Side-chain substitutions in an antibody Fv directed at putative ripening-related protein 7

The target is putative ripening-related protein 7, from Spermatophyta.

Target sequence: MTVNGFKRGEDGGGAASCDGRFHSDDDLIVALSSRWYAGGKRCGKAIRITAESGRTVRARVVDECDSKGGCRNNIVDSSRAVWKALGLHTDVGEVHITWSDA

Starting Fv, numbered sequentially along each chain: VH: EVQLVESGGGLVQPGGSLRLSCAASEITISDYVMRWVRQAPGKGLEWVSDIYIGGVTDYADSVKGRFSISRDNSKNTMYLQMSDLRAEDTAVYYCARDDMEWAKLSDVWGQGTTVTVSS VL: DIQMTQSPASLSASVGDRVTISCQASQDIMKYLNWYQHKPGRAPKLLIFDASSLQTGVPSRFSGSGSGTHFTLTISSLQPEDIATYYCLQTLVIQGTFGGGTKVEIK

Backbone model:
Amino acid sequence: MTVNGFKRGEDGGGAASCDGRFHSDDDLIVALSSRWYAGGKRCGKAIRITAESGRTVRARVVDECDSKGGCRNNIVDSSRAVWKALGLHTDVGEVHITWSDA
Amino acid sequence: EVQLVESGGGLVQPGGSLRLSCAASEITISDYVMRWVRQAPGKGLEWVSDIYIGGVTDYADSVKGRFSISRDNSKNTMYLQMSDLRAEDTAVYYCARDDMEWAKLSDVWGQGTTVTVSS
Amino acid sequence: DIQMTQSPASLSASVGDRVTISCQASQDIMKYLNWYQHKPGRAPKLLIFDASSLQTGVPSRFSGSGSGTHFTLTISSLQPEDIATYYCLQTLVIQGTFGGGTKVEIK
């Protein structure tokens, strides 16, 4: 899991792929690697994300973490709110998580 | 209108078992996270268990290892198998739907079924 | 585990009164708090989600506010049909935690 900005002018790039809109970083939202994004089939769907601590949060899929833009396979690129809810500091940059469809 | 109807409550002795059912109409329960919540006499609401669309389950610590949530999609019905029942499990049991796409948690509830654990 | 503390445990008010119910979380839960109304012998009913969003079909006299650790439910003009117990629920983590409830009665 990595951290992404979803507002206009942040490191997330353009508007979210699912709806063509920017989103608040206080929302529990994610961008998924292209294979998990599944061509938009997960747009608007929730996933459950579990940190190594066992803490689990629900997050809505709003965007693609595009491999053409340098995103690796197997990335959940999450808002700062998701990191905070899992008890994680974004300065870590990348952490292991598990996820499933909610 | 969407309806959830609980059944299977009753009087049971300590250490006994009981199976609760939650039948749904006008929704397909496999499209939603389904949940059990209970209310003991004179107490507030307490979360009991969830079952997720992919079949993953979660339980409150107070019931973990004694209760099992499941669903039968062909019958559009969710179940709570309760075992090793204790006096503190006496409550009204509600089923509820979580609409995860719209972040509306527990937006539809049943009217409840009563479980009494007493000698 | 996130603990939710509601206050008061009960209150009595007159028809037309402004009623305020508080809910406090043991940690920062951002906006992830819902309010429910429960009348005896009836199904619980969602009133407010995400701290301040009004559920469809809920009268506009109900409103929610707050973020972080302190939240309020307000009934701007209490009606006889609002006699119920009101619960908050934290929705930040999957193991949802209800507050202890606030019983609202008419004087």

All structures and binding outcomes described here are computational predictions, and none has been measured.

The first step, VH Asp98Phe, is predicted to destabilize the complex. Asp98, in CDR-H3, forms a salt bridge with target Arg58, whereas the variant cannot be placed reliably on the target. Removing the charge and adding a bulky ring may both contribute. The starting design remains the parent sequence.

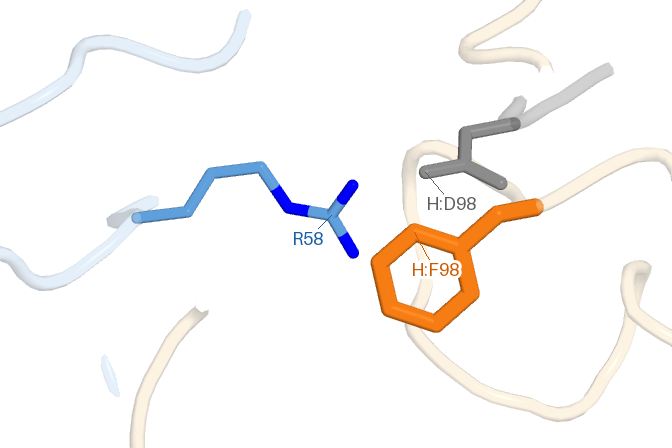
VH Asp98Phe beside target Arg58, with the old side chain in gray, the new one in orange and target residues in blue. Only one of the repeated predictions is pictured each time, with dashes for its possible hydrogen bonds; the description keeps to bonds found in a majority of the models.

With VH Leu105Gln + VL Tyr32Asn + VL Thr91Leu, the Fv is predicted to bind worse. In the parent sequence, VH Leu105 rests against target Arg58, and VL Tyr32 covers target Leu28 while hydrogen bonding to the backbone of target Asp26 and Leu28. VL Thr91 has no persistent contact. Asparagine probably lacks the reach and ring surface of tyrosine, but the variant has no dependable binding geometry and the three effects cannot be separated. None is kept.

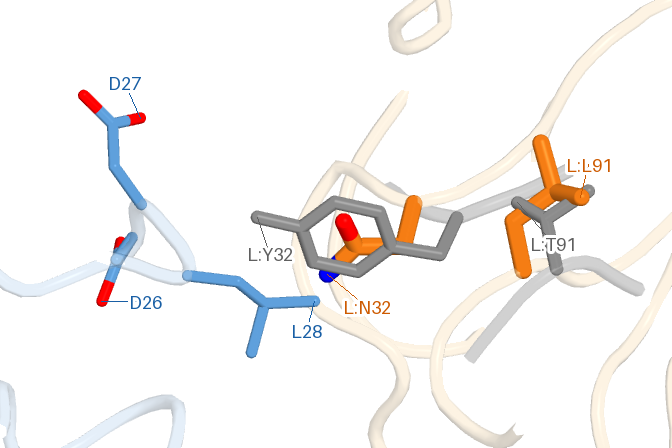
VL Tyr32Asn and VL Thr91Leu, with target Asp26, Asp27 and Leu28.

The CDR-L3 pair VL Leu92Ile + VL Ile94Val is predicted to bind better. Ile92 meets target Ala85, as leucine did. Val94 retains the main-chain hydrogen bond to target Thr56 and the contacts with target Thr56 and Arg58, but no longer reaches target Arg48. VH Leu105 also loses touch with target Arg58. The contacts do not explain the gain, although subtly different hydrophobic shapes may seat the loop better. Both substitutions enter the parent sequence.

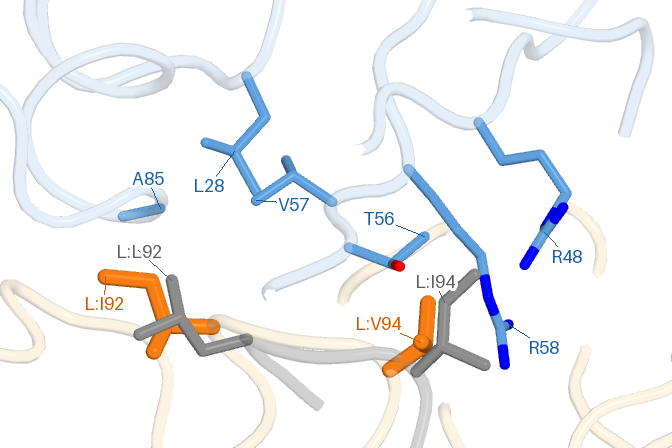
VL Leu92Ile and VL Ile94Val, with target Leu28, Arg48, Thr56, Val57, Arg58 and Ala85.

VH Ile53Leu leaves predicted binding essentially unchanged. Isoleucine at this CDR-H2 position only grazes target Ala102, while leucine lies against it and allows a main-chain hydrogen bond. Closer contact with the last residue of the target sequence seems to be worth little here, and Ile53 stays.

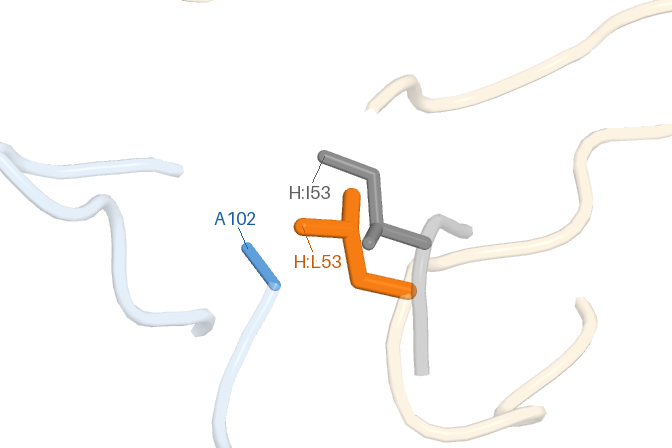
VH Ile53Leu next to target Ala102.

For VL Asp28Ser + VL Val94Glu, the prediction is much worse binding. Serine cannot reproduce the salt bridge between VL Asp28 and target Lys84. Glutamate brings a charge to where valine lies across target Thr56 and Arg58, at a main-chain pairing with the target strand. Although the nearby arginines might appear to suit an acid, no credible arrangement of the complex emerges. Either substitution could be responsible, and both are discarded.

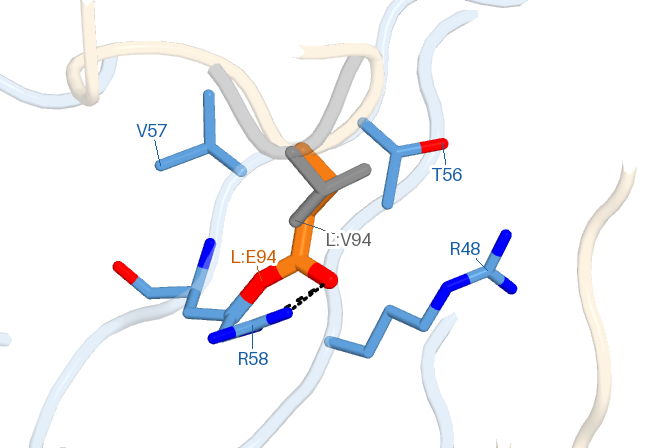
VL Val94Glu, with target Arg48, Thr56, Val57 and Arg58.

The next step, VL Lys31Gln, is predicted to destabilize the complex. Lys31 in CDR-L1 forms a salt bridge with target Asp27. The neutral glutamine finds no lasting partner, and the Fv adopts a different orientation. This suggests that the charge pair helps to position VL on the acidic target loop, and lysine is retained.

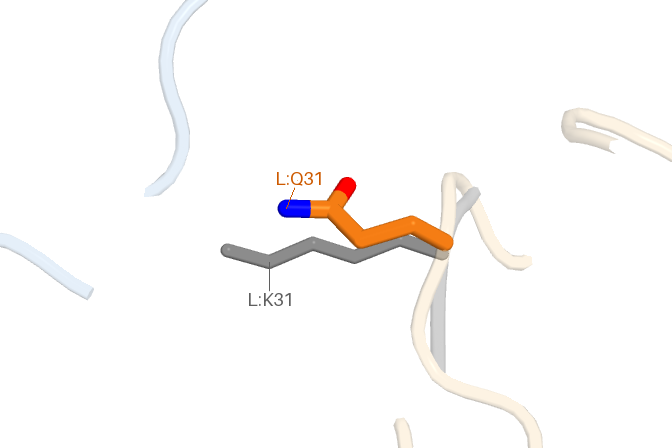
VL Lys31Gln, with the old binder superimposed on the new pose and no target residue near enough to draw.

VH Tyr52Asp + VH Ile53Val + VL Gln27Thr is predicted to bind about as well as the parent sequence. VH Tyr52 contacts target Arg48, Arg58 and Ala102; aspartate keeps the Ala102 contact and forms a salt bridge with Arg48. VH Val53 sits closer to target Ala102, and VL Val94 picks up target Val57. Against this, VL Thr27 loses the hydrogen bond that glutamine made to target Arg55, and VH Asp98 parts from target Arg58. Gains and losses may cancel, and the set is not adopted.

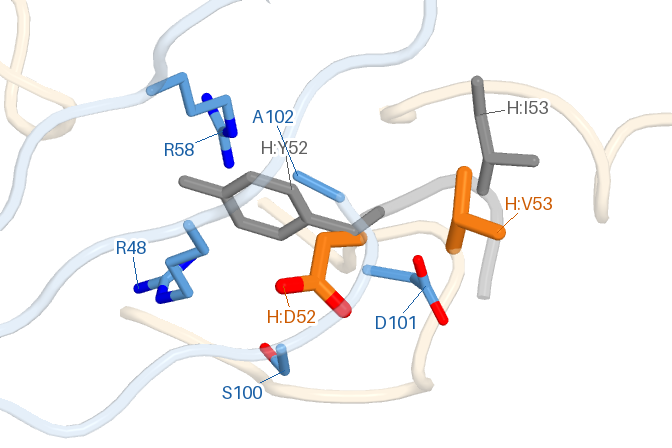
VH Tyr52Asp and VH Ile53Val, with target Arg48, Arg58, Ser100, Asp101 and Ala102.

With VL Met30Ile, the Fv is predicted to bind far better. Both side chains occupy the same CDR-L1 site, against target Asp26 and the helical residues Ala81 and Lys84. The branched, less flexible isoleucine may fill it more snugly and cost less to immobilize. Elsewhere, VL Gln27 and VL Gln95 gain hydrogen bonds to the backbone of target Lys84 and Thr56, respectively. VH Arg35 moves away from the like charge of target Arg58, while VH Tyr52 loses contact with target Arg48 and Ala102. Some of the benefit may therefore come from a wider resettling of the Fv. Ile30 joins the parent sequence.

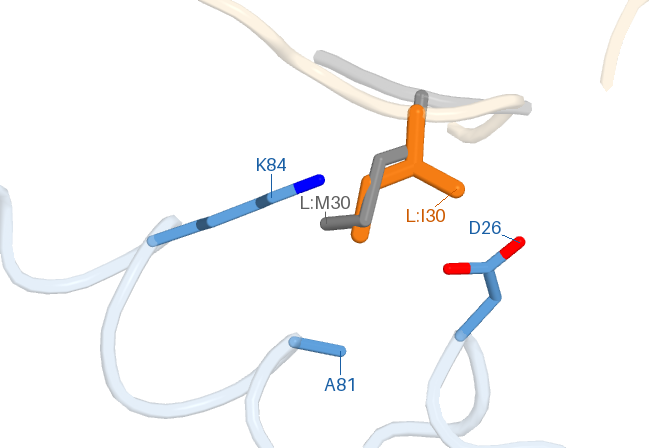
VL Met30Ile among target Asp26, Ala81 and Lys84.

VH Ala103Gln makes no appreciable difference to predicted binding. This CDR-H3 alanine only brushes target Arg58, and glutamine makes no consistent contact. The position appears peripheral, and alanine is left in place.

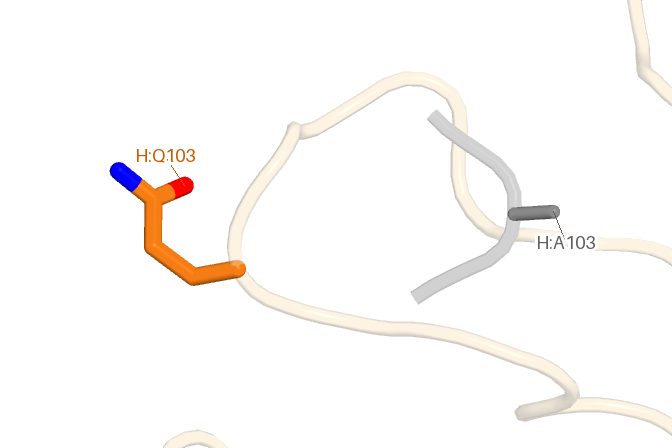
VH Ala103Gln, with the old binder overlaid on the new pose and no target residue within drawing range.

The combination VH Gly54Ala + VL Gln27Glu + VL Gly96Leu is predicted to stabilize the complex. Where glycine scarcely reached target Ala102, VH Ala54 forms a main-chain hydrogen bond with it and touches target Asp101. VL Glu27 exchanges the hydrogen bonds to target Arg55 and the Lys84 backbone for a salt bridge with Arg55. VL position 96 stays clear of the target. VH Tyr52 recovers target Arg48 and Ala102, and VH Asp98 pairs again with target Arg58, while VL Ile2, Val93 and Val94 lose contact with target Arg55, Ala85 and Arg58, respectively. Better charge pairing and a closer CDR-H2 fit are plausible causes, but no substitution is tested alone. All three are carried forward.

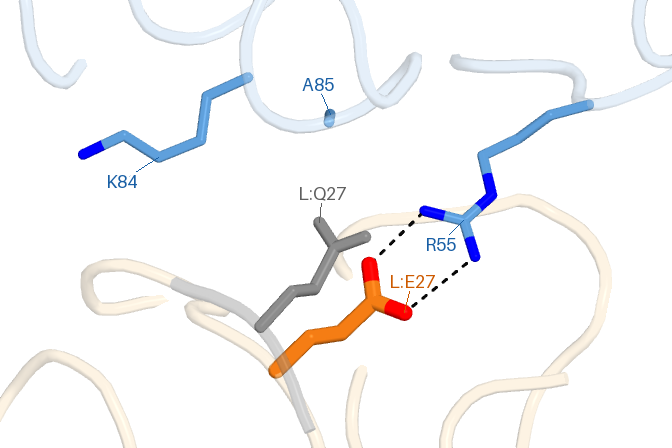
VL Gln27Glu, with target Arg55, Lys84 and Ala85.

Restoring the original residue through VL Val94Ile is predicted to be neutral. Both residues lie against target Thr56 and share the same main-chain hydrogen bond with it, so the extra carbon seems unimportant. This hints that VL Leu92Ile supplied the earlier gain, although the background has since changed. Val94 remains.

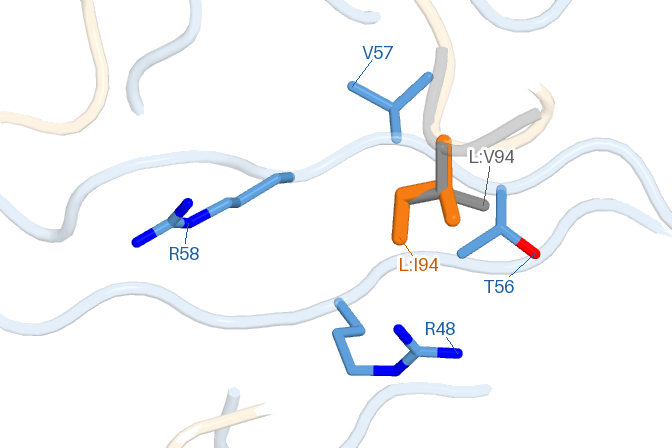
VL Val94Ile, with target Arg48, Thr56, Val57 and Arg58.

VH Val56Asn + VL Val93Ile is likewise predicted to bind neither better nor worse. VH Asn56 keeps the contact with target Arg48 and adds hydrogen bonds to target Ser100 and the Asp101 backbone. VL Ile93 still meets target Arg55 and extends to Ala85, while VH Trp102 reaches target Ala59. The added contacts bring no evident benefit, perhaps because the new hydrogen bonds merely replace those to water. The parent sequence is unchanged.

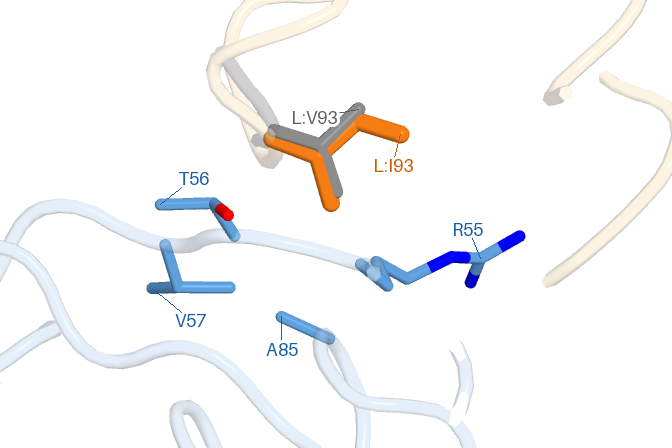
VL Val93Ile, with target Arg55, Thr56, Val57 and Ala85.

VL Ile30Gln is predicted to destabilize the complex severely. Glutamine leaves the site formed by target Asp26, Ala81 and Lys84 and makes only a glancing contact with target Leu28. The Fv shifts, and VL Asp28 loses both its packing and its salt bridge with target Lys84. Since glutamine resembles methionine in length, its polarity is the likelier problem: this site appears to need a nonpolar side chain, which in turn supports the neighboring charge pair. Ile30 is kept.

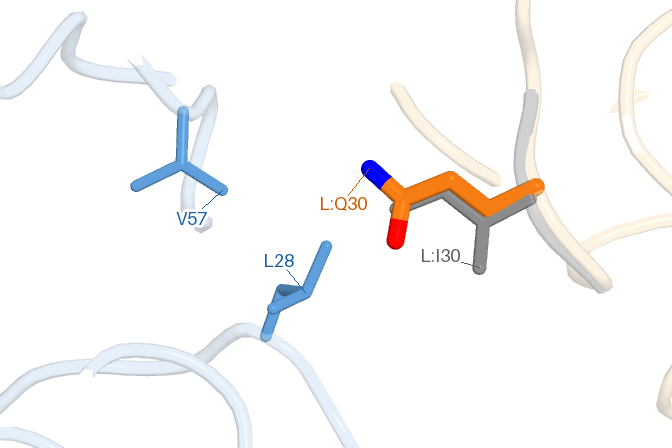
VL Ile30Gln, with the old binder superimposed on the new pose and target Leu28 and Val57 drawn.

The variant carrying VL Ile92Asn is predicted to bind much worse. Isoleucine presses against target Ala85, whereas with asparagine the position of the Fv becomes uncertain. Leucine and isoleucine both make this contact, so the loss probably reflects the cost of burying an amide against a nonpolar helix surface. The substitution is rejected.

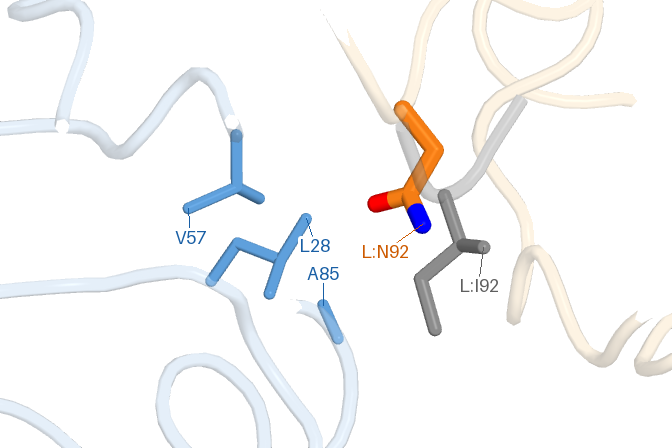
VL Ile92Asn, with target Leu28, Val57 and Ala85.

For VH Tyr52Glu, predicted binding stays about level. Glutamate preserves the contacts of tyrosine with target Arg48, Arg58 and Ala102 and forms salt bridges with both arginines. VH Asp50 also pairs with target Arg58, VH Trp102 touches target Lys45, and VL Val94 regains target Arg58. However, VH Asp98 loses its salt bridge, as it did in the step containing VH Tyr52Asp. The acids may be competing for the same arginine, so that extra charge yields no net gain. Tyr52 stays.

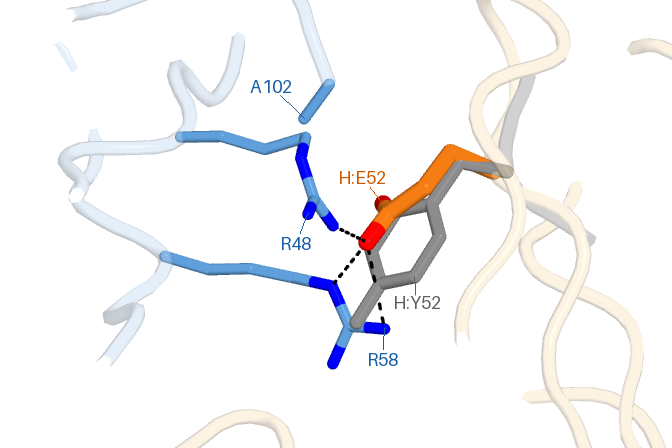
VH Tyr52Glu, with target Arg48, Arg58 and Ala102.

The best design overall carries VH Gly54Ala + VL Gln27Glu + VL Met30Ile + VL Leu92Ile + VL Ile94Val + VL Gly96Leu. It has a confidently modelled interface and is predicted to bind far better than the starting Fv.

Final Fv sequence: VH: EVQLVESGGGLVQPGGSLRLSCAASEITISDYVMRWVRQAPGKGLEWVSDIYIAGVTDYADSVKGRFSISRDNSKNTMYLQMSDLRAEDTAVYYCARDDMEWAKLSDVWGQGTTVTVSS VL: DIQMTQSPASLSASVGDRVTISCQASEDIIKYLNWYQHKPGRAPKLLIFDASSLQTGVPSRFSGSGSGTHFTLTISSLQPEDIATYYCLQTIVVQLTFGGGTKVEIK

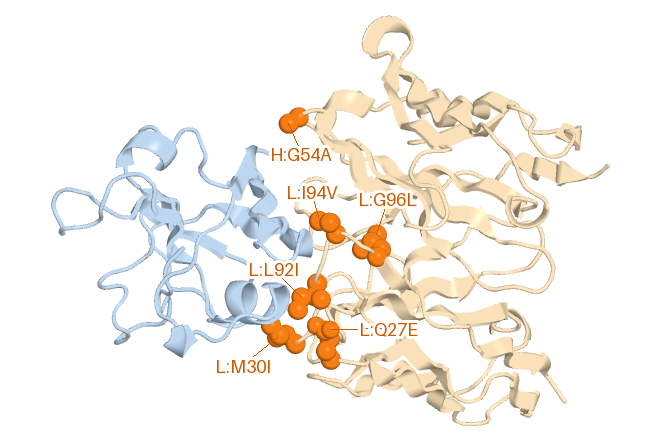
The final complex, with the target in pale blue, the Fv in pale orange and side chains that differ from the start as orange spheres.

Against this target, the predictions favor nonpolar VL side chains on the helix bearing Ala81, Lys84 and Ala85. Isoleucine is the best residue tried at VL position 30, isoleucine or leucine serves at VL position 92, and an amide at either is strongly disfavored. They also favor a positive charge at VL position 31, facing target Asp27. On less direct evidence, they support keeping VL Tyr32 over target Leu28, and valine or isoleucine at VL position 94, where the main chain pairs with target Thr56.

Around these positions, the favored design matches basic target residues with acids: VL Glu27 with Arg55, VL Asp28 with Lys84, VH Asp58 with Arg48 and VH Asp98 with Arg58. Phenylalanine at VH position 98 is best avoided, although the salt bridge there can lapse without penalty when acids elsewhere engage the target arginines. VH positions 52, 53, 56 and 103 tolerate the changes tried, and additional contacts there bring no predicted gain. The predictions thus favor well-fitted hydrophobic side chains and preserved charge pairs in VL over the accumulation of further polar contacts in VH.